Mutational study of a minibinder against a TIGR04076 family protein

The starting design was a 65-residue minibinder with three helices, set against a largely helical, hydrophobic face of its target, a bacterial TIGR04076 family protein.

Target sequence (possibly one domain of the protein): MGSIPLIFPCGRVQGKEDVMAKKVEAVKATVISVKGTCGQGHKVGDSFTITESGIQGKICIHALYSMLPAAFAMLFDVNFPWLTDADKKTHACPDAANPVVFEIAKVRQT

Starting binder sequence: SDDKDISAKEVIDMMKKIVKELSKENKLNKDNLEKQEKILDLLEEKVEDKDIAKAFVKFYRKIMS

Predicted structure:
Amino acid sequence: MGSIPLIFPCGRVQGKEDVMAKKVEAVKATVISVKGTCGQGHKVGDSFTITESGIQGKICIHALYSMLPAAFAMLFDVNFPWLTDADKKTHACPDAANPVVFEIAKVRQT
Amino acid sequence: SDDKDISAKEVIDMMKKIVKELSKENKLNKDNLEKQEKILDLLEEKVEDKDIAKAFVKFYRKIMS
């Protein structure tokens, strides 16, 4: 029922939800940096998504567990006061010697 | 305790333990540890609302199932 205005060619996106902030429906983690050889096979651009339906995509369990506090907080639209953009956060996987860095972003309904 | 009754507080406490274990293994630097702890404090404050607490536990169970 609620339409996402991204694809339909009814032209403009107007007339629906023009309220400033929409509910966060998901948190998406995207690999933005891989140093050295990643044993989990992660490549820049890979992503996974945390939603009420579960986790979509493939991620190392250690990276996942280390980001869960941030991901759950962001799912409930918590804003971290040290961030310039409260909807996005960087997160390094726990392996400091060969880190994979993720961007964790709120995905909002439109 | 019943196997159906996990509270938002219990979930957050488990996450705090995970953050401390990552710190012991030098998996988190000091700045990251402080931020993870603050994140969990903010989440704990958020789930004082009973409706949010229920939604949070429901999400947790789906993600971890």

All structures and changes in binding described here were computed, and none was measured at the bench.

On binder helix 1, M15 lay against target P69 and F72, and I18 against target Y65. On helix 2, Q36 hydrogen-bonded to the backbone of target S66, I39 sat among target P69, A70, F80 and W82, and L43 and K46 continued along target F72, A73, F76 and V78. Helix 3 gathered F56, Y60 and I63 around target F72, while its F59 reached target E52, L75 and F76. Each new design was made by mutating the best binder so far, called the incumbent.

Design 1. With I39A installed, the binder was predicted to be about equivalent to the starting design. Alanine kept the contact with target F80 but no longer reached P69, A70 or W82. Elsewhere, binder Q36 picked up target P69 and binder L43 picked up target F76, while binder M64 left target Y65. These adjustments may have offset the smaller side chain, or the isoleucine may have contributed less than its surroundings suggested. I39 was retained.

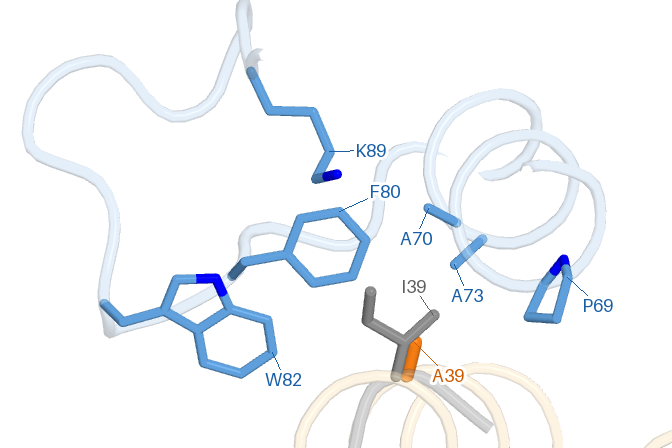
I39A among target P69, A70, F80 and W82, with the old side chain in gray, the new one in orange and target residues in blue. In every panel, a dashed line is a polar contact in that particular model; some don't hold up in repeat predictions, and the text doesn't count them.

Design 2. When Q36D was applied, modelled binding stayed about the same. The shorter aspartate gave up the hydrogen bond to the backbone of target S66 and found no consistent partner. Binder V19, V47 and A55 gained contacts with target P69, F76 and E52, respectively, while binder I39 lost target P69 and binder Y60 lost target F72. The hydrogen bond appeared dispensable, and the starting design remained the incumbent.

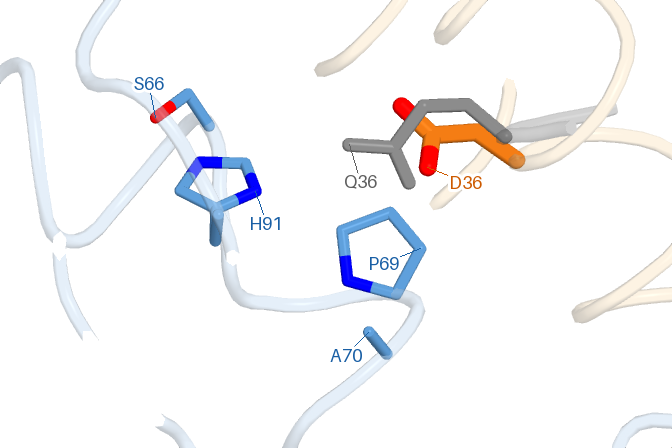
Q36D beside target S66, P69, A70 and H91.

Design 3. I52W and F59K were evaluated together, and this binder was predicted to bind more weakly than the incumbent. Both original residues had rested on target F76, with F59 also meeting target E52 and L75. The variant could not be placed reliably, so its contacts were unknown. Lysine could in principle pair with target E52, but it may have been a poor substitute for a ring beside nonpolar side chains. Tryptophan may also have been too large. The effects were not separable, and both mutations were dropped.

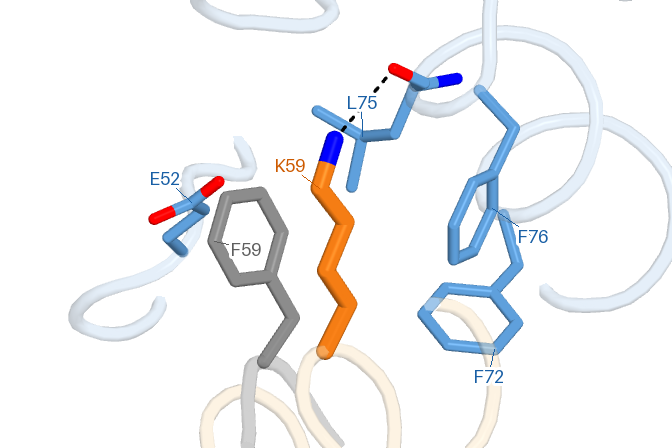
F59K with target E52, F72, L75 and F76.

Design 4. Given I18M, the variant was expected to surpass the incumbent in binding the target. Isoleucine had touched only target Y65, whereas methionine kept that contact and extended to target P69. Its longer, unbranched side chain probably followed the surface of the target helix more easily while keeping the patch nonpolar. This design became the incumbent.

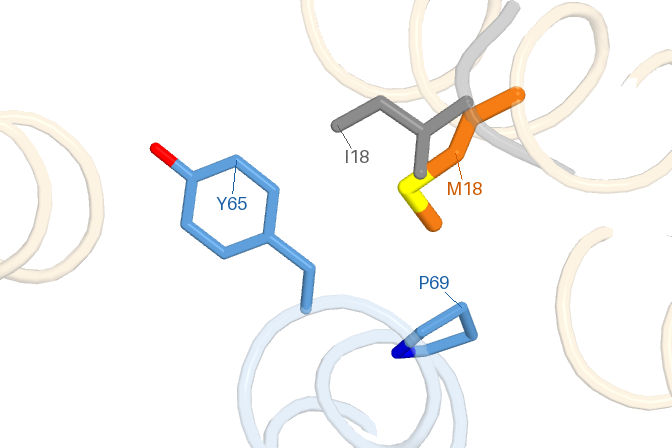
I18M next to target Y65 and P69.

Design 5. With F59A installed, the binder was predicted to be far inferior. In the new incumbent, binder F59 had lain against target I50, T51, E52, F72 and L75, spanning a strand, the loop after it and the central helix. With alanine, no dependable binding arrangement emerged. A methyl group was presumably too small to fill the space between these elements, and the mutation was discarded.

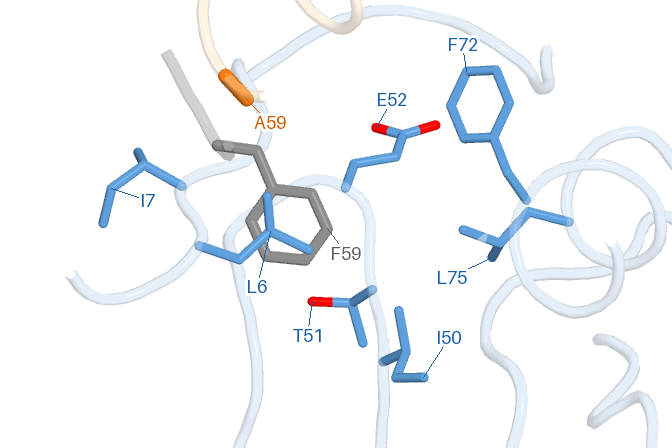
F59A amid target I50, T51, E52, F72 and L75.

Design 6. When F59L and Y60F were applied, predicted binding strengthened greatly. Binder L59 kept target T51, E52 and F72, released I50 and L75, and added G54. Binder F60 met target F72 as the tyrosine had. Binder K62 gained a hydrogen bond to the backbone of target S53, while binder M18 lost target P69 and binder I63 lost target G54. Leucine may have let helix 3 settle closer to the target loop while supplying nonpolar bulk that alanine lacked. Removing the tyrosine hydroxyl may also have made that ring easier to bury. Neither mutation was tested alone, and both joined I18M in the incumbent.

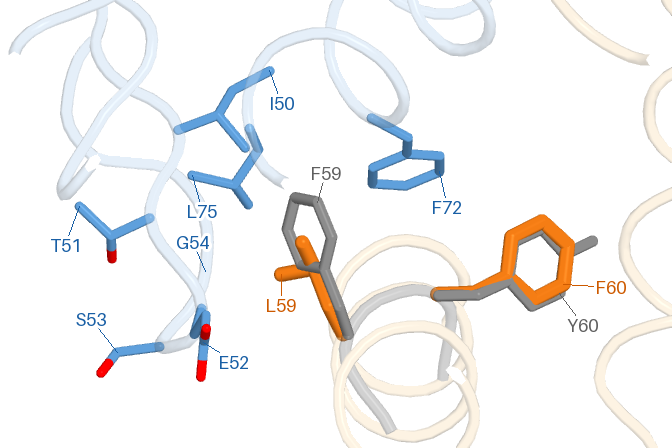
F59L and Y60F with target T51, E52, S53, G54 and F72.

Design 7. M15R, L22W, I52L and K62W were evaluated as a set, and computed binding was far weaker than the incumbent's. Binder M15 had covered target L68, P69 and F72. Binder L22 had touched target S66, binder I52 had touched target F76, and binder K62 had bonded to target S53. The variant's position on the target was too uncertain to read. Putting a charged arginine on a hydrophobic patch was one plausible cause, but so were the bulky tryptophans and the removal of the lysine. None of the mutations was kept.

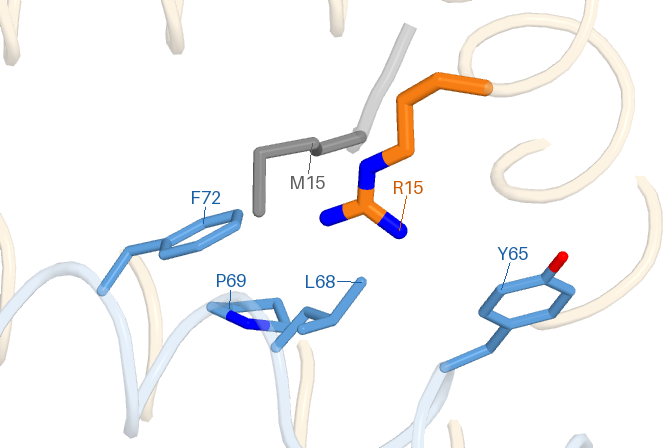
M15R near target Y65, L68, P69 and F72, with the variant superimposed on the earlier design's pose.

Design 8. Given V19Y and L22V, the variant was expected to fall far short of the incumbent. Binder V19 had only grazed target P69, and tyrosine there lay against both S66 and P69. At binder position 22, valine contacted target Y65 where leucine had contacted S66. These contacts did not explain so large a drop. Crowding by the tyrosine or valine's lower helix propensity might have contributed. The incumbent stood.

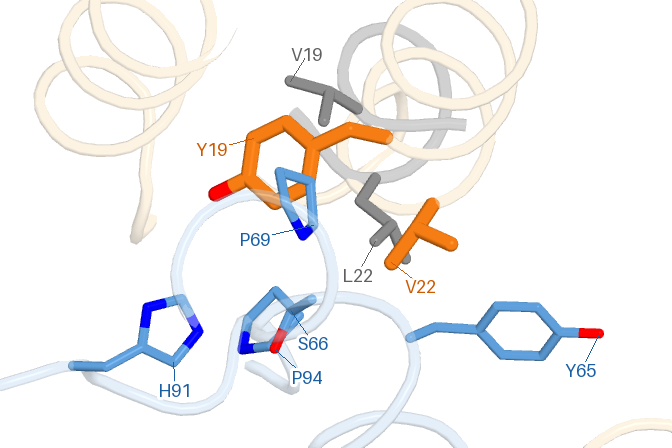
V19Y and L22V alongside target Y65, S66 and P69.

Design 9. With L22Y and K46W installed, the binder was modelled as much inferior. Binder Y22 traded target S66 for a hydrogen bond to H62 and a contact with P94. Binder W46 kept target V78, left F76, and met F8 and A73. The whole binder shifted: its L43 gained target P69, and its I52 and A55 gained target F72. Meanwhile binder M15 came off target F72, binder L42 came off target V78, and binder Q36 lost its bond to target S66. The larger rings may have made their new contacts at the cost of the overall fit. Neither was carried forward.

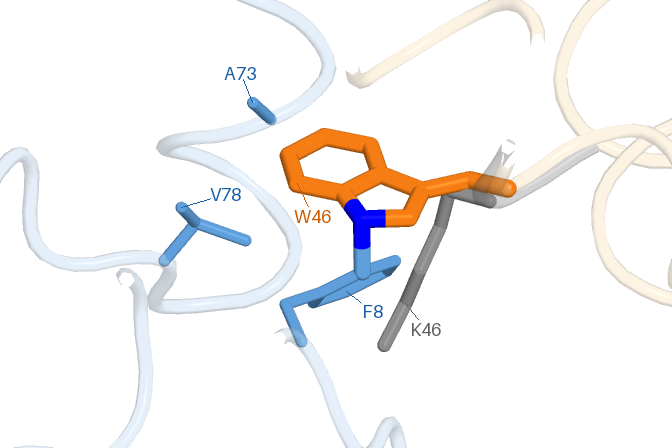
K46W with target F8, A73 and V78, the old binder superimposed on the new pose.

Design 10. When I6L was applied, predicted binding was essentially unchanged. This position lay in a loop near the binder's N-terminus, and neither side chain made lasting contact with the target. A neutral result was consistent with a conservative swap outside the interface. The incumbent kept I6.

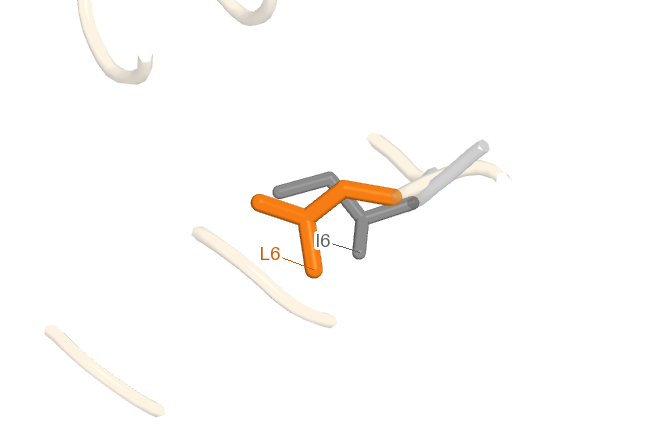
I6L, with no target residue near enough to be drawn.

Design 11. F56L was evaluated, and this binder was predicted to bind about as strongly as the incumbent. Leucine on helix 3 contacted target F72 and F76 just as phenylalanine had, although binder M15 lost target P69 and binder L43 lost target F72. An aliphatic side chain apparently served these target rings about as well as an aromatic one. With nothing gained, F56 stayed.

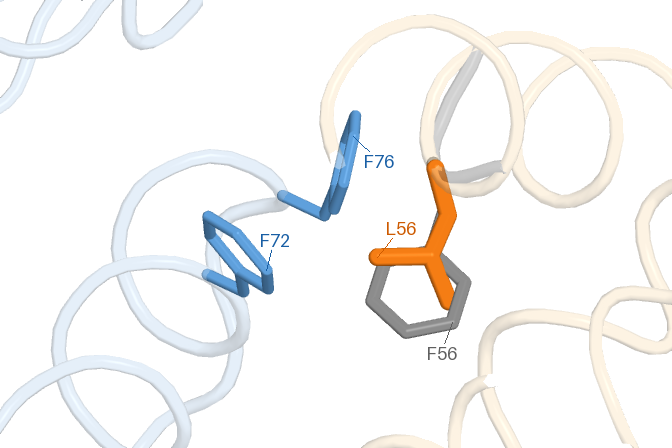
F56L against target F72 and F76.

Design 12. Given F56D, the variant was expected to bind far less well than the incumbent. The mutation removed the ring that had met target F72 and F76, and no trustworthy complex was obtained. A carboxylate is costly to strip of water, and phenylalanines offer it little in return. Read with the leucine result, this suggested that the position needed hydrophobic bulk more than aromaticity. The mutation was rejected.

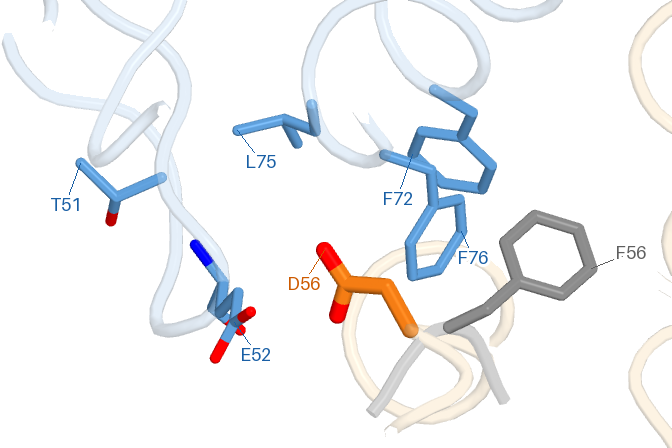
F56D with target T51, E52, F72, L75 and F76.

Design 13. With L28D installed, the binder was computed to be roughly equivalent. Neither residue at this binder loop position engaged the target consistently. The hydrogen bond from binder K62 to target S53 disappeared without evident cost, which argued against its being essential. Aspartate was probably tolerated here, unlike at binder position 56, because it stayed clear of the hydrophobic interface. The incumbent was unchanged.

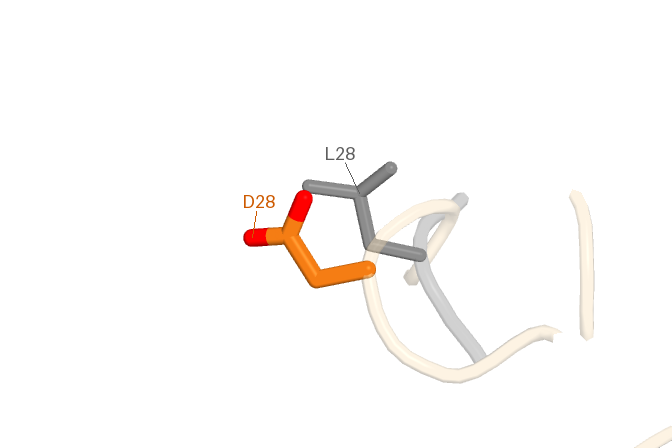
L28D, with no target residue within drawing distance.

Design 14. When L43I and L59F were applied, modelled binding weakened sharply. Binder L43 had sat on target F72 and A73, and binder L59 on target T51, E52, G54 and F72. The variant had no reliable placement. Restoring phenylalanine undid part of design 6, and the drop fitted a preference for leucine at 59. It did not prove one, since isoleucine branches closer to the backbone and could have spoiled the fit at 43. Both leucines were retained.

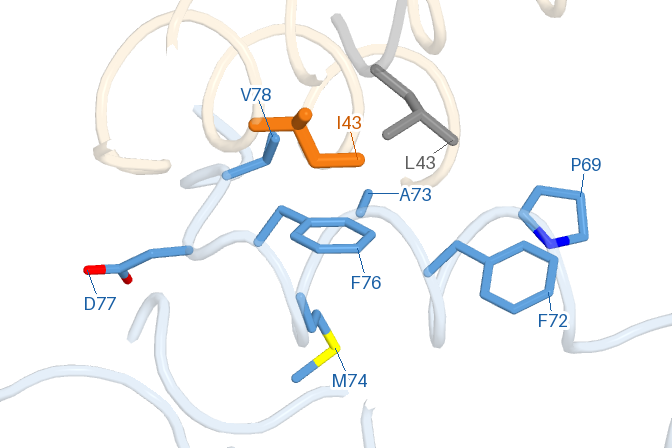
L43I near target P69, F72, A73 and F76, with the variant overlaid on the earlier design's pose.

Design 15. K46F was evaluated alone, and its predicted binding was far weaker than the incumbent's. Lysine had lain along target F76 and V78, whereas phenylalanine kept V78 but exchanged F76 for target P9. On helix 3, binder L59 lost target T51 and G54, and binder K62 lost its bond to target S53. As with tryptophan in design 9, an aromatic residue here left F76 and met the target's N-terminal segment. The slender, flexible lysine seemed better suited to this edge, and it was kept.

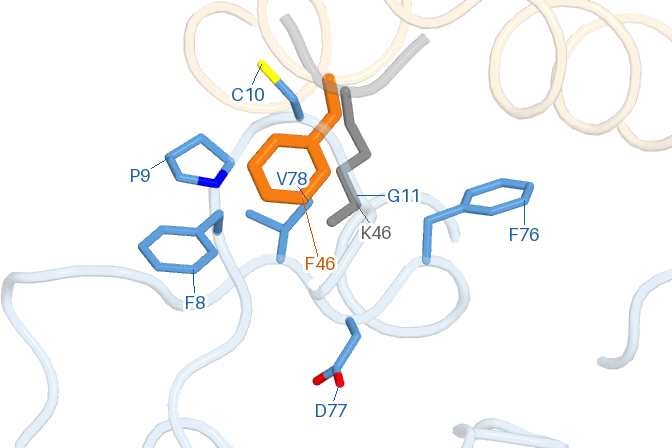
K46F among target F8, P9, F76 and V78.

Design 16. Given D5G, N32E, Q36D and E48K, the variant was expected to outperform the incumbent in binding. Binder loop position 5 and helix 2 positions 32 and 48 had no stable target contact before or after. Binder D36 still touched target P69 but lacked glutamine's hydrogen bond to target S66. The contacts did not account for the gain. Q36D alone had been neutral in the starting design, so the other mutations or the changed background may have mattered, perhaps through the distribution of surface charge. All four were carried forward.

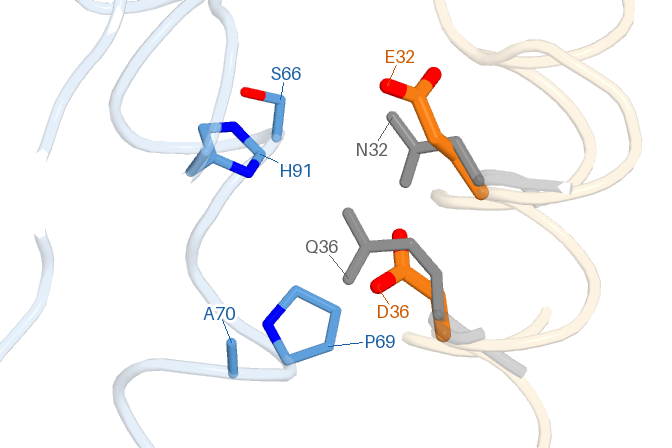
Q36D and N32E with target S66, P69, A70 and H91.

Design 16 was the best overall, carrying D5G, I18M, N32E, Q36D, E48K, F59L and Y60F. It was predicted to bind far better than the starting design, and its interface was modelled with confidence.

Final binder sequence: SDDKGISAKEVIDMMKKMVKELSKENKLNKDELEKDEKILDLLEEKVKDKDIAKAFVKLFRKIMS

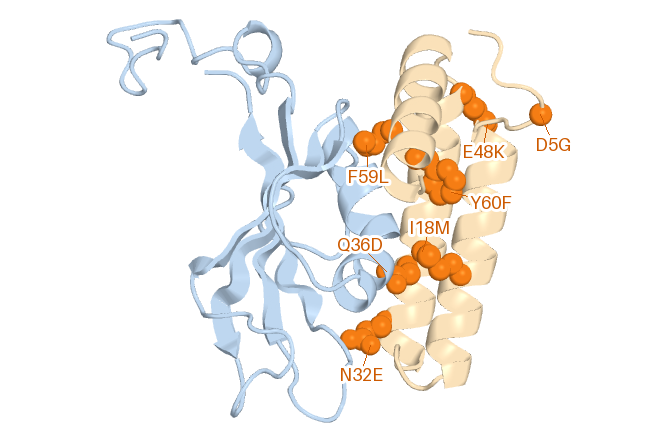
The whole final complex, with the target in pale blue, the binder in pale orange and side chains that differ from the start as orange spheres.

For this target, the predictions favored nonpolar coverage of the helical face bearing Y65, P69, F72 and F76. Binder M15, M18, L43, F56 and F60 supplied much of it, while binder L59 bridged target F72 and the segment from T51 to G54. On the binder, methionine was preferred to isoleucine at 18, phenylalanine or leucine served at 56, and L59 with F60 was the best pairing tried. Flexible lysine suited binder position 46, beside target F76 and V78. The hydrogen bonds to target S53 and S66, and the bulk of binder I39, appeared less important.

The predictions disfavored aspartate at binder position 56, alanine at 59 and phenylalanine at 46. Arginine at 15, tyrosine at 19, replacements of L22, isoleucine at 43, lysine at 59 and tryptophan at 46, 52 or 62 fared poorly only in combinations, so the case against each was less certain. Overall, well-fitted hydrophobic side chains were favored over larger rings added in the surrounding positions.